# Tuning a minibinder against a Microbulbifer protein

The target is a Microbulbifer protein annotated as anaphase-promoting complex (cyclosome) subunit 3, and the sequence used here may be a single domain of it.

Target sequence: MDKDKSYRRAHELQTSGKLSQALQLYSQLTASSNDPRYFIAYGMCLQDLNHWKQSIAVLKRAIDLKPSYCLPDAQLSLAIAYIKTNRKKEAIKLLSLCAARAPEYPSYDTIPNKAKELLKECK

Starting minibinder, 94 residues long: MSKEEREELEKLKEKIAEFFRRLGKELAEKAENSGSSKSMFAHLDLQELYDKYKDRFEEAKSADEASKLFKEFLKELGNLNLDYEEVIREVLNN

Modelled complex:
Amino acid sequence: MDKDKSYRRAHELQTSGKLSQALQLYSQLTASSNDPRYFIAYGMCLQDLNHWKQSIAVLKRAIDLKPSYCLPDAQLSLAIAYIKTNRKKEAIKLLSLCAARAPEYPSYDTIPNKAKELLKECK
Amino acid sequence: MSKEEREELEKLKEKIAEFFRRLGKELAEKAENSGSSKSMFAHLDLQELYDKYKDRFEEAKSADEASKLFKEFLKELGNLNLDYEEVIREVLNN
């Protein structure tokens, strides 16, 4: 199955609540590709399963690859995992970076605004 | 490029910018209201798709070139099976 078809199938499994099956596909995708979307979706699926340590590892890997798109999305998802694991200092650092971003296409101010909301929850 | 051609290109780029602003806002609002995973995945896919086109949008030298690129982008966006086809259509037709 090509990577795009596997990614779309993993989305369908995740949204229908078949999280373990989605996780298997995301694990294969991230083993064979550096596409930040695969890492972020994998990290979110792990968070849905309360697998916080694994989610943190996957999302840090995505950020370390210095992707040309979705970097703020990975940072925001990682910050949520830090909040949930009571790593408030690490979460605030990432959220401050996200909140300070200038509006950029295509999402414009979506990430900065969400980061500002989450910062209020950490204080 | 003539003054008229530059002005036409800039007007089109402004319409394209407004399209992205509205689309990003609608995706964020859908995600907040429904909690839908589909809206989150659409947001990620939009980021990847835009990355493929952004340099070509910025380097377009005529309104005809920019319009062709934007039509290509919208076709690919529609292929992503996004829930926001009506928003896309409305921006195209205003």
């Amino acid at each position: 199955m090509d990577k795009d078809k596997s990614y779309r199938r993993a989305h369908e499994l995740q949204t229908s609540g078949k999280l373990s099956q989605a996780l298997q596909l995301y694990s294969q995708l991230t083993a064979s590709s550096n596409d930040p979307r695969y890492f972020i979706a994998y990290g979110m699926c792990l968070q849905d399963l309360n697998h916080w340590k694994q989610s943190i590892a996957v999302l840090k890997r995505a950020i370390d690859l210095k992707p040309s798109y979705c970097l703020p999305d990975a940072q925001l998802s990682l910050a949520i995992a830090y909040i949930k694991t009571n790593r408030k200092k690490e979460a605030i650092k990432l959220l401050s970076l996200c909140a300070a971003r200038a509006p950029e296409y295509p999402s414009y101010d979506t990430i900065p605004n969400k980061a500002k909301e989450l910062l209020k929850e950490c204080k | 490029m003539s003054k008229e051609e530059r002005e036409e290109l800039e007007k089109l780029k402004e319409k394209i910018a407004e399209f992205f602003r509205r689309l990003g806002k609608e995706l964020a609002e859908k995600a907040e209201n429904s909690g839908s995973s589909k809206s989150m995945f659409a947001h990620l896919d939009l980021q990847e798709l835009y990355d493929k086109y952004k340099d070509r949008f910025e380097e377009a030298k005529s309104a005809d070139e920019a319009s062709k690129l934007f039509k290509e982008f919208l076709k690919e966006l529609g292929n992503l099976n996004l829930d926001y086809e009506e928003v896309i259509r409305e921006v195209l037709n205003n």

The site on the target combines helices and loops. Its helices supply Tyr7, Arg8, His11, Gln14, Thr15, Arg37, Ile40, Met44, Asp73 and Thr110, while its loops supply Ser68 to Cys70 and Tyr105 to Asp109. The binder lays its second helix across this surface, and its first helix meets the region from target Tyr105 onward.

All structures and binding changes described here are computed predictions, not measurements. Each round alters the parent, meaning the best design so far, and only an improvement replaces it.

## Round 1: L44F

Binder Leu44, in the second helix, nestles among target Arg37, Ile40, Cys70 and Asp73. For L44F, the model expects binding to fall sharply.

The variant cannot be placed on the target with confidence, so there are no new contacts to read. Phenylalanine is also hydrophobic, which suggests that the trouble is the size or shape of its ring.

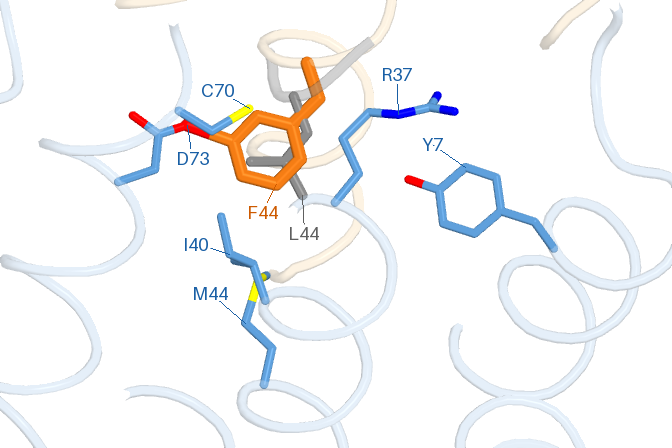
L44F, with the old side chain in gray, the new one in orange, and target Tyr7, Arg37, Ile40, Met44, Cys70 and Asp73 in blue. These views use one predicted model apiece and draw its polar contacts as dashes; some don't hold up in repeat predictions, and the text doesn't count them.

## Round 2: S37P/D51Y

In the binder's second helix, Ser37 touches target Thr15, while Asp51 lies against target Ser68 and Tyr69 and hydrogen-bonds to the serine. Together, S37P/D51Y helps predicted binding, and the variant becomes the parent.

Pro37 reaches target Gln14 as well as Thr15, and Tyr51 keeps the aspartate's contacts. Binder Lys38 also meets target Thr15, while binder Leu44 loses touch with target Cys70. Proline may steady the start of the helix, and tyrosine may offer the target loop a broader surface, but neither can be credited separately.

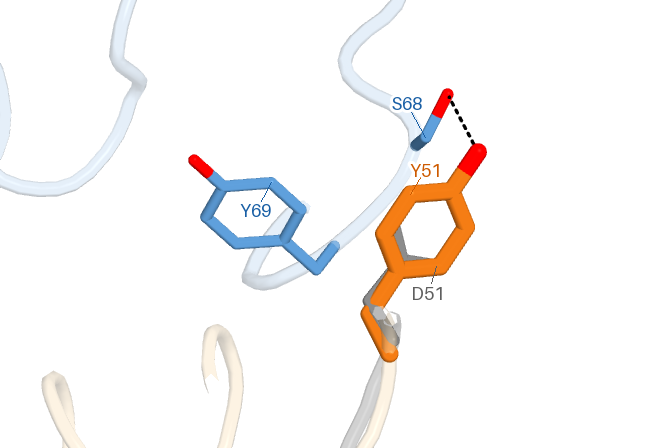
D51Y beside target Ser68 and Tyr69.

## Round 3: E48D

Binder Glu48, in the second helix, rests against target Arg37 and Tyr69. For predicted binding, E48D is detrimental.

Asp48 keeps both neighbors, adding a salt bridge to Arg37 and a hydrogen bond to Tyr69. However, the shorter side chain also puts its negative charge near target Asp35, and that repulsion may outweigh the new bonds.

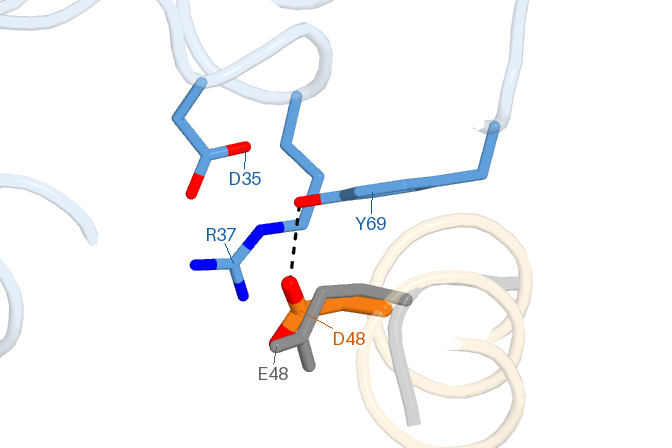
E48D with target Asp35, Arg37 and Tyr69.

## Round 4: Y50F

Binder Tyr50, in the second helix, lies on target Tyr105 and Pro106, and Y50F removes only its hydroxyl. The predicted change in binding is an increase, so Phe50 is carried forward.

Phe50 has no consistent target contact in this structure. Binder Lys54 now meets target Tyr105, while binder Arg21 and Leu46 lose Tyr105 and Pro106, respectively. The binder may settle differently against this loop, but the contacts do not clearly explain the gain.

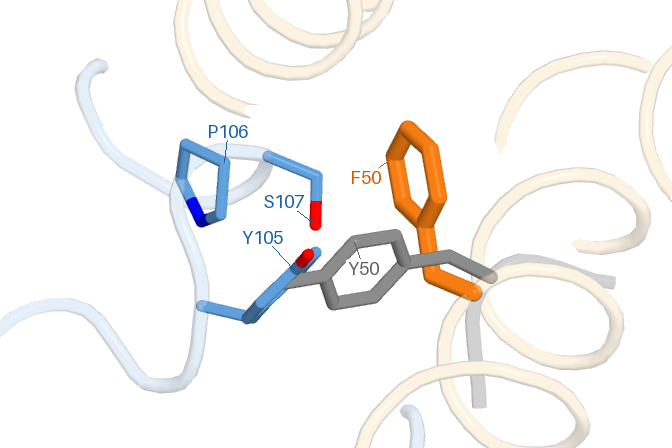
Y50F near target Tyr105, Pro106 and Ser107.

## Round 5: K13F

Binder Lys13, in the first helix, has no lasting contact with the target. The K13F change seems to hurt predicted binding.

Phe13 does not engage the target either. Binder Phe20 and Leu46 gain contact with target Pro106, and binder Lys54 leaves target Tyr105, so the effect is probably indirect.

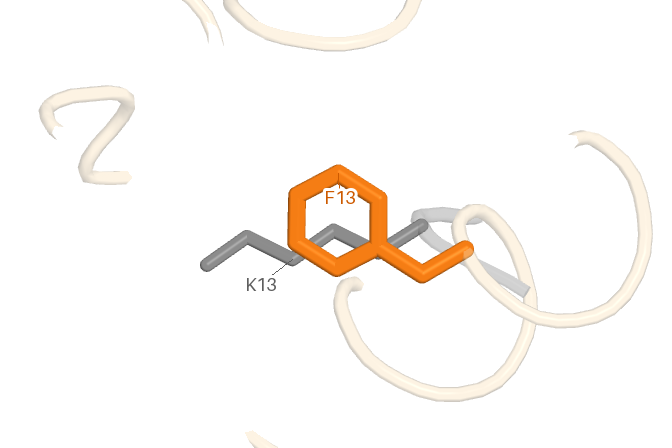
K13F, with no target residue near enough to show.

## Round 6: E32D

Binder Glu32, in the first helix, leans on target Lys114. With E32D, the model expects a large drop in binding.

Asp32 holds no stable target contact, and binder Lys54 loses target Tyr105. Aspartate's short, charged side chain may sit poorly in this helix, though the lost contacts alone hardly explain so large an effect.

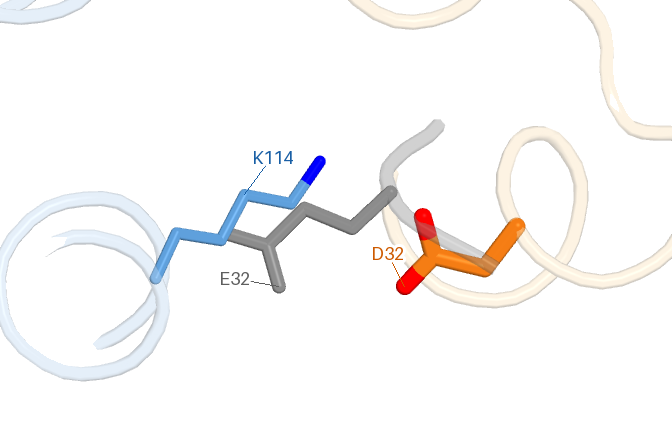
E32D near target Lys114, with the parent overlaid on the new pose.

## Round 7: E32V

E32V replaces the same glutamate, beside target Lys114, with a small nonpolar residue. It helps modelled binding and joins the parent.

Val32 only grazes target Thr110 and Ile111, while binder Phe20 gains contact with target Pro106 and binder Phe41 with target Thr15. The Lys114 contact thus appears dispensable, and the benefit may come from better seating elsewhere.

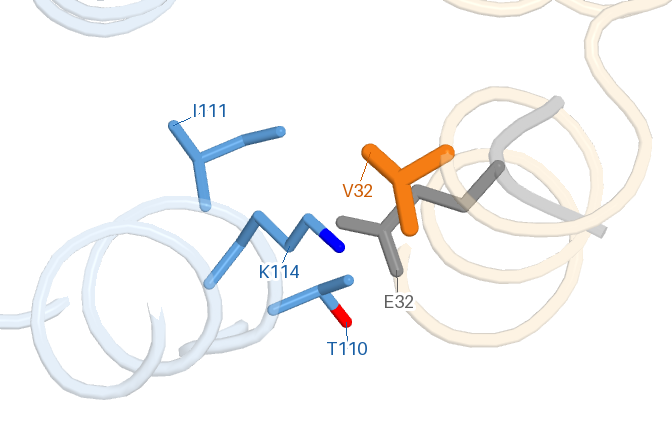
E32V with target Thr110, Ile111 and Lys114.

## Round 8: L44F

L44F now goes into the updated parent, where binder Leu44 touches target Arg37, Ile40, Cys70 and Asp73. The substitution is strongly detrimental to predicted binding.

Phe44 trades target Arg37 for target Met44. Binder Asp45 loses its hydrogen bond to target Tyr7, the contacts just gained by binder Phe20 and Phe41 disappear, and binder Glu29 approaches the like-charged target Asp109. The ring probably pushes the binder out of position.

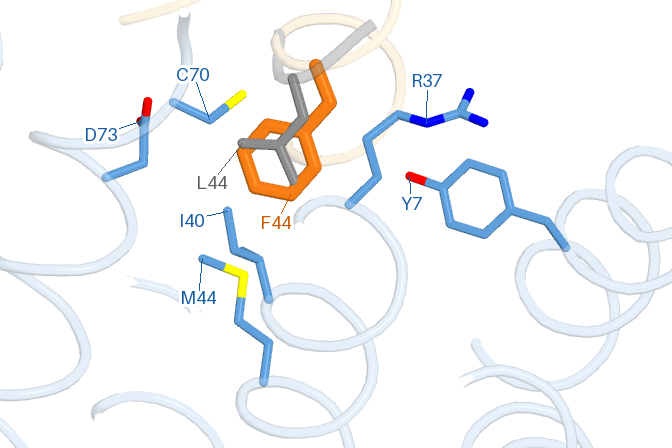
L44F among target Tyr7, Arg37, Ile40, Met44, Cys70 and Asp73.

## Round 9: E48K

E48K reverses the charge of binder Glu48, next to target Arg37 and Tyr69. Computed binding shows essentially no change, so the parent stays.

Lys48 keeps both contacts and forms a salt bridge with target Asp35, but it also sits near the positive Arg37. Attraction and repulsion may cancel.

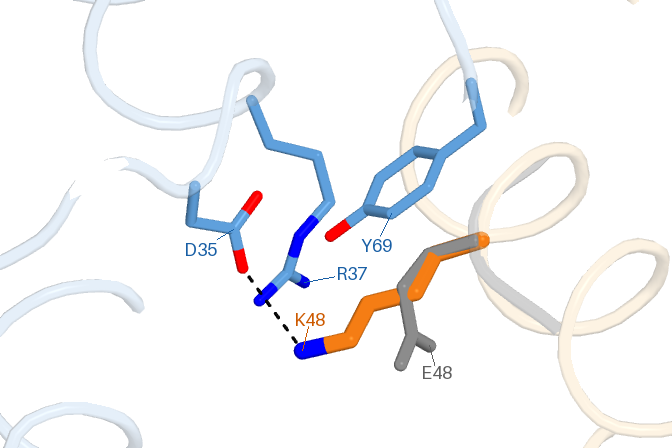
E48K with target Asp35, Arg37 and Tyr69.

## Round 10: F20M

Binder Phe20, in the first helix, rests on target Pro106. The F20M change seems to do little to predicted binding.

Met20 contacts target Tyr105 instead. One nonpolar contact with this loop apparently serves about as well as another.

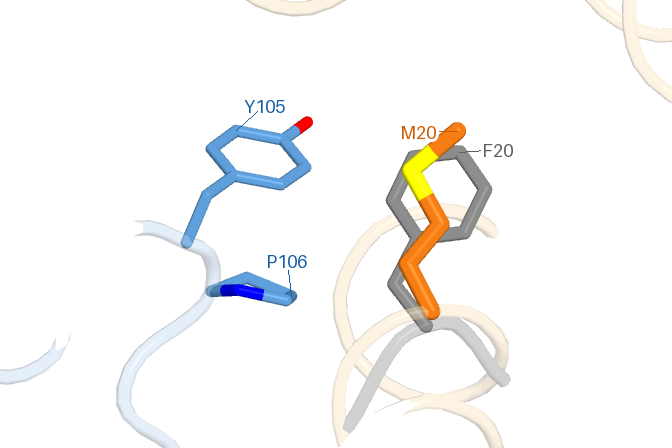
F20M beside target Tyr105 and Pro106.

## Round 11: K38Y/L44I

In the second helix, binder Lys38 brushes target Thr15, and Leu44 sits among target Arg37, Ile40, Cys70 and Asp73. For K38Y/L44I, the model expects binding to fall steeply.

No reliable bound arrangement emerges. Isoleucine branches closer to the backbone than leucine and may fit badly, but the bulky Tyr38 could also be responsible.

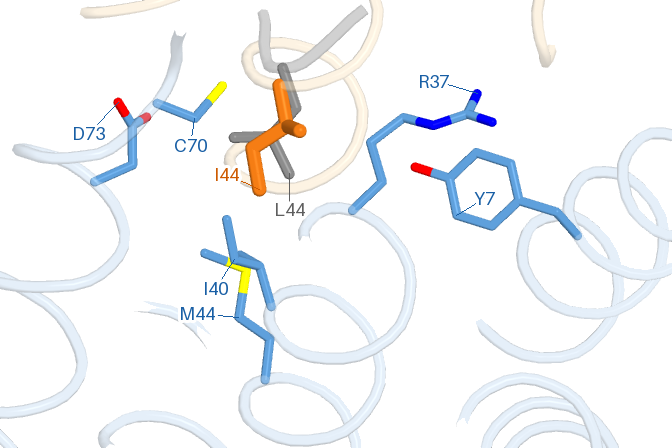
L44I with target Tyr7, Arg37, Ile40, Met44, Cys70 and Asp73.

## Round 12: L44A

Consider L44A, which cuts the binder's leucine between target Arg37, Ile40, Cys70 and Asp73 down to a methyl side chain. It badly hurts predicted binding.

The binder's placement becomes uncertain. Alanine probably leaves empty the space that leucine fills, so too little bulk appears costly here, just as too much does.

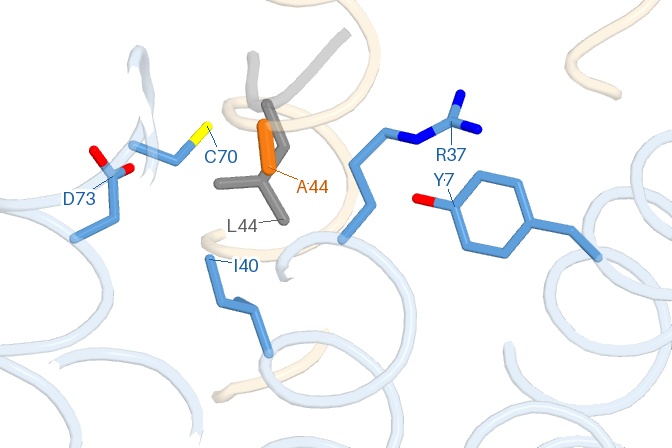
L44A with target Tyr7, Arg37, Ile40, Cys70 and Asp73.

## Round 13: K25N

Binder Lys25, in the first helix, skims target Tyr108, Asp109 and Thr110. For predicted binding, K25N is about neutral, and it is not kept.

Asn25 lies against Tyr108 and hydrogen-bonds with Thr110 and the backbone of Asp109, while binder His43 settles against target Asp73. The new hydrogen bonds may merely replace those these groups would make with water.

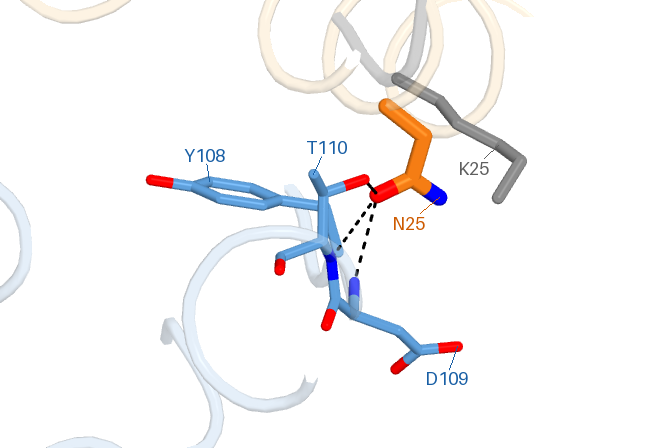
K25N beside target Tyr108, Asp109 and Thr110.

## Round 14: L44R/E58I

Binder Leu44 contacts target Arg37, Ile40, Cys70 and Asp73, whereas Glu58, farther along the same helix, only just reaches target Tyr105. The predicted change in binding for L44R/E58I is a large decrease.

There is no trustworthy complex to inspect. A long, positive arginine would plausibly be unwelcome beside target Ile40 and Arg37, although a contribution from Ile58 cannot be excluded.

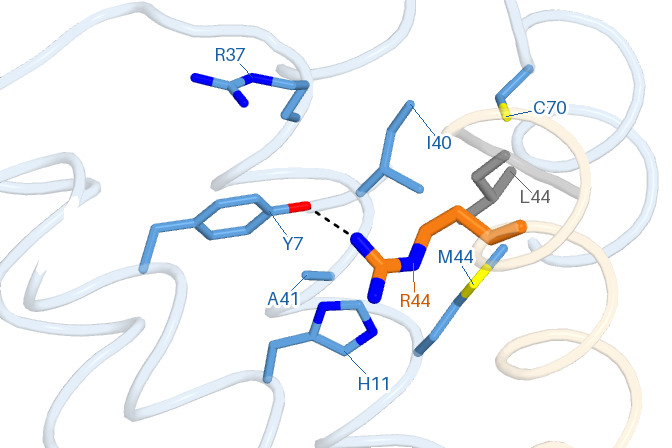
L44R with target Tyr7, His11, Arg37, Ile40, Ala41, Met44 and Cys70.

## Round 15: F41M/L44F

Binder Phe41 covers target His11, Gln14 and Thr15, and one helical turn away Leu44 meets target Arg37, Ile40, Cys70 and Asp73. F41M/L44F appears to hurt modelled binding.

Met41 touches target Tyr7 and His11, Phe44 adds target Met44 to leucine's partners, and binder Asp45 loses its hydrogen bond to Tyr7. The loss is milder than with L44F alone on this parent, so flexible methionine may partly accommodate the neighboring ring.

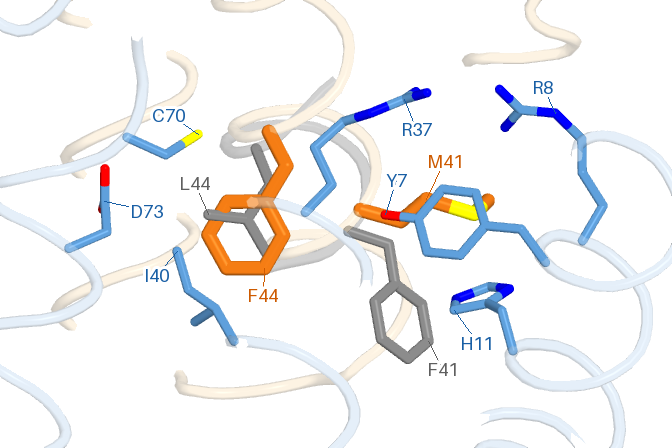
F41M/L44F with target Tyr7, Arg8, His11, Arg37, Ile40, Cys70 and Asp73.

## Round 16: E48L

E48L removes the charge from binder Glu48 where it meets target Arg37 and Tyr69. The model expects binding to hold, and the parent is unchanged.

Leu48 keeps both contacts, although hydrogen bonds from binder Asp45 to target Tyr7 and from binder Tyr51 to target Ser68 are lost. Position 48 seems able to do its job without a charge.

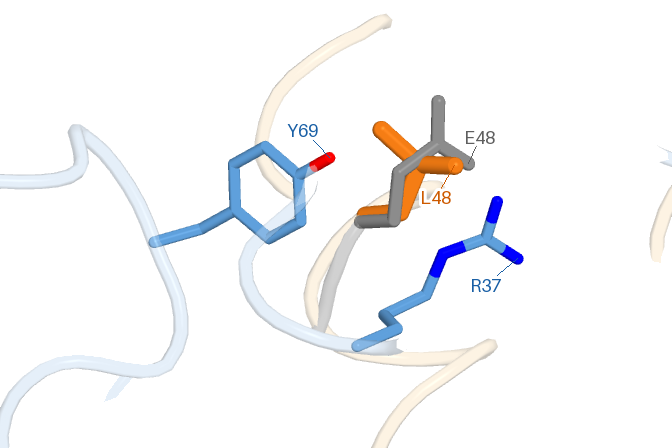
E48L against target Arg37 and Tyr69.

## Round 17: F41Q

F41Q puts a polar amide in place of the binder ring that spans target His11, Gln14 and Thr15. It greatly weakens predicted binding.

Gln41 retains only His11, to which it hydrogen-bonds. Binder Gln47 gains contacts with target Asp73 and Pro106, but binder Phe20, Leu44 and Asp45 lose target Pro106, Ile40 and Tyr7, respectively. The broad ring probably helps seat the whole helix in a way that a hydrogen bond cannot.

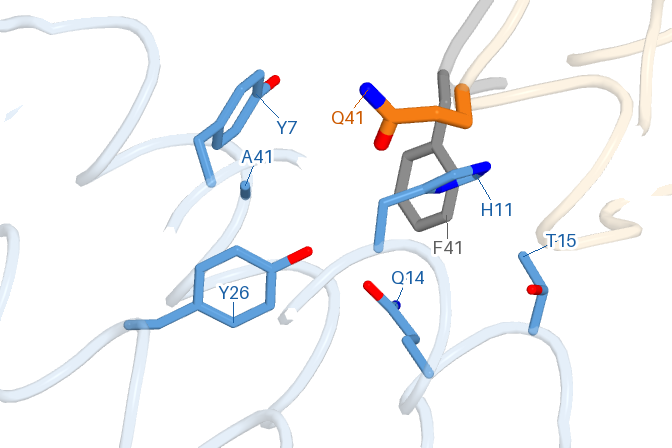
F41Q with target Tyr7, His11, Gln14, Thr15, Tyr26 and Ala41.

## Round 18: H43W/E48K

In the second helix, binder His43 hydrogen-bonds to target Asp73, and Glu48 lies against target Arg37 and Tyr69. For predicted binding, H43W/E48K is roughly neutral, so the parent stays.

Trp43 preserves the hydrogen bond and reaches target Pro106 and Ser107, while Lys48 again pairs with target Asp35 close to Arg37. Binder Phe20 loses Pro106 and binder Phe41 loses target Thr15, so gains and losses may balance.

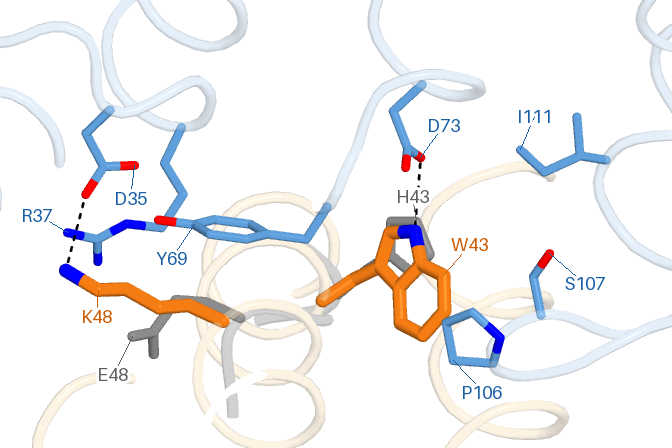
H43W/E48K with target Asp35, Arg37, Tyr69, Asp73, Pro106, Ser107 and Ile111.

## The resulting design: E32V/S37P/Y50F/D51Y

The best design is the parent established in round 7, and it is predicted to bind far better than the starting minibinder.

Final sequence: MSKEEREELEKLKEKIAEFFRRLGKELAEKAVNSGSPKSMFAHLDLQELFYKYKDRFEEAKSADEASKLFKEFLKELGNLNLDYEEVIREVLNN

Its interface is modelled with confidence and centers on the second helix. In this structure, binder Phe50 does touch target Pro106. Farther along the chain, binder Asp83 forms a salt bridge with target Arg8, and binder Tyr84 hydrogen-bonds to target Arg8 and His11.

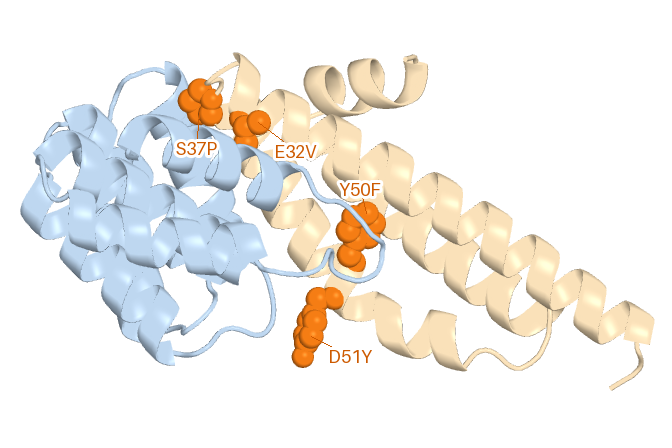
The final complex, with the target in pale blue, the binder in pale orange and the E32V/S37P/Y50F/D51Y side chains as orange spheres.

## What this target wants from a binder

The predictions favor a helix with two hydrophobic anchors: leucine at binder position 44, fitted among target Arg37, Ile40, Cys70 and Asp73, and phenylalanine at 41, across target His11, Gln14 and Thr15. Polar contacts flank them. Position 43 offers a hydrogen bond to target Asp73, and binder Asp45, which is never varied, pairs with target Tyr7, Arg8 and Arg37.

Around this core, the predictions favor valine at 32, phenylalanine at 50, and proline at 37 together with tyrosine at 51. They tolerate methionine at 20, asparagine at 25, and glutamate, lysine or leucine at 48.

They disfavor aspartate at 32 or 48, phenylalanine at 13, glutamine at 41, and every tested design that replaces Leu44. On this surface, preserving the fit of the anchors appears to matter more for predicted binding than adding hydrogen bonds or salt bridges.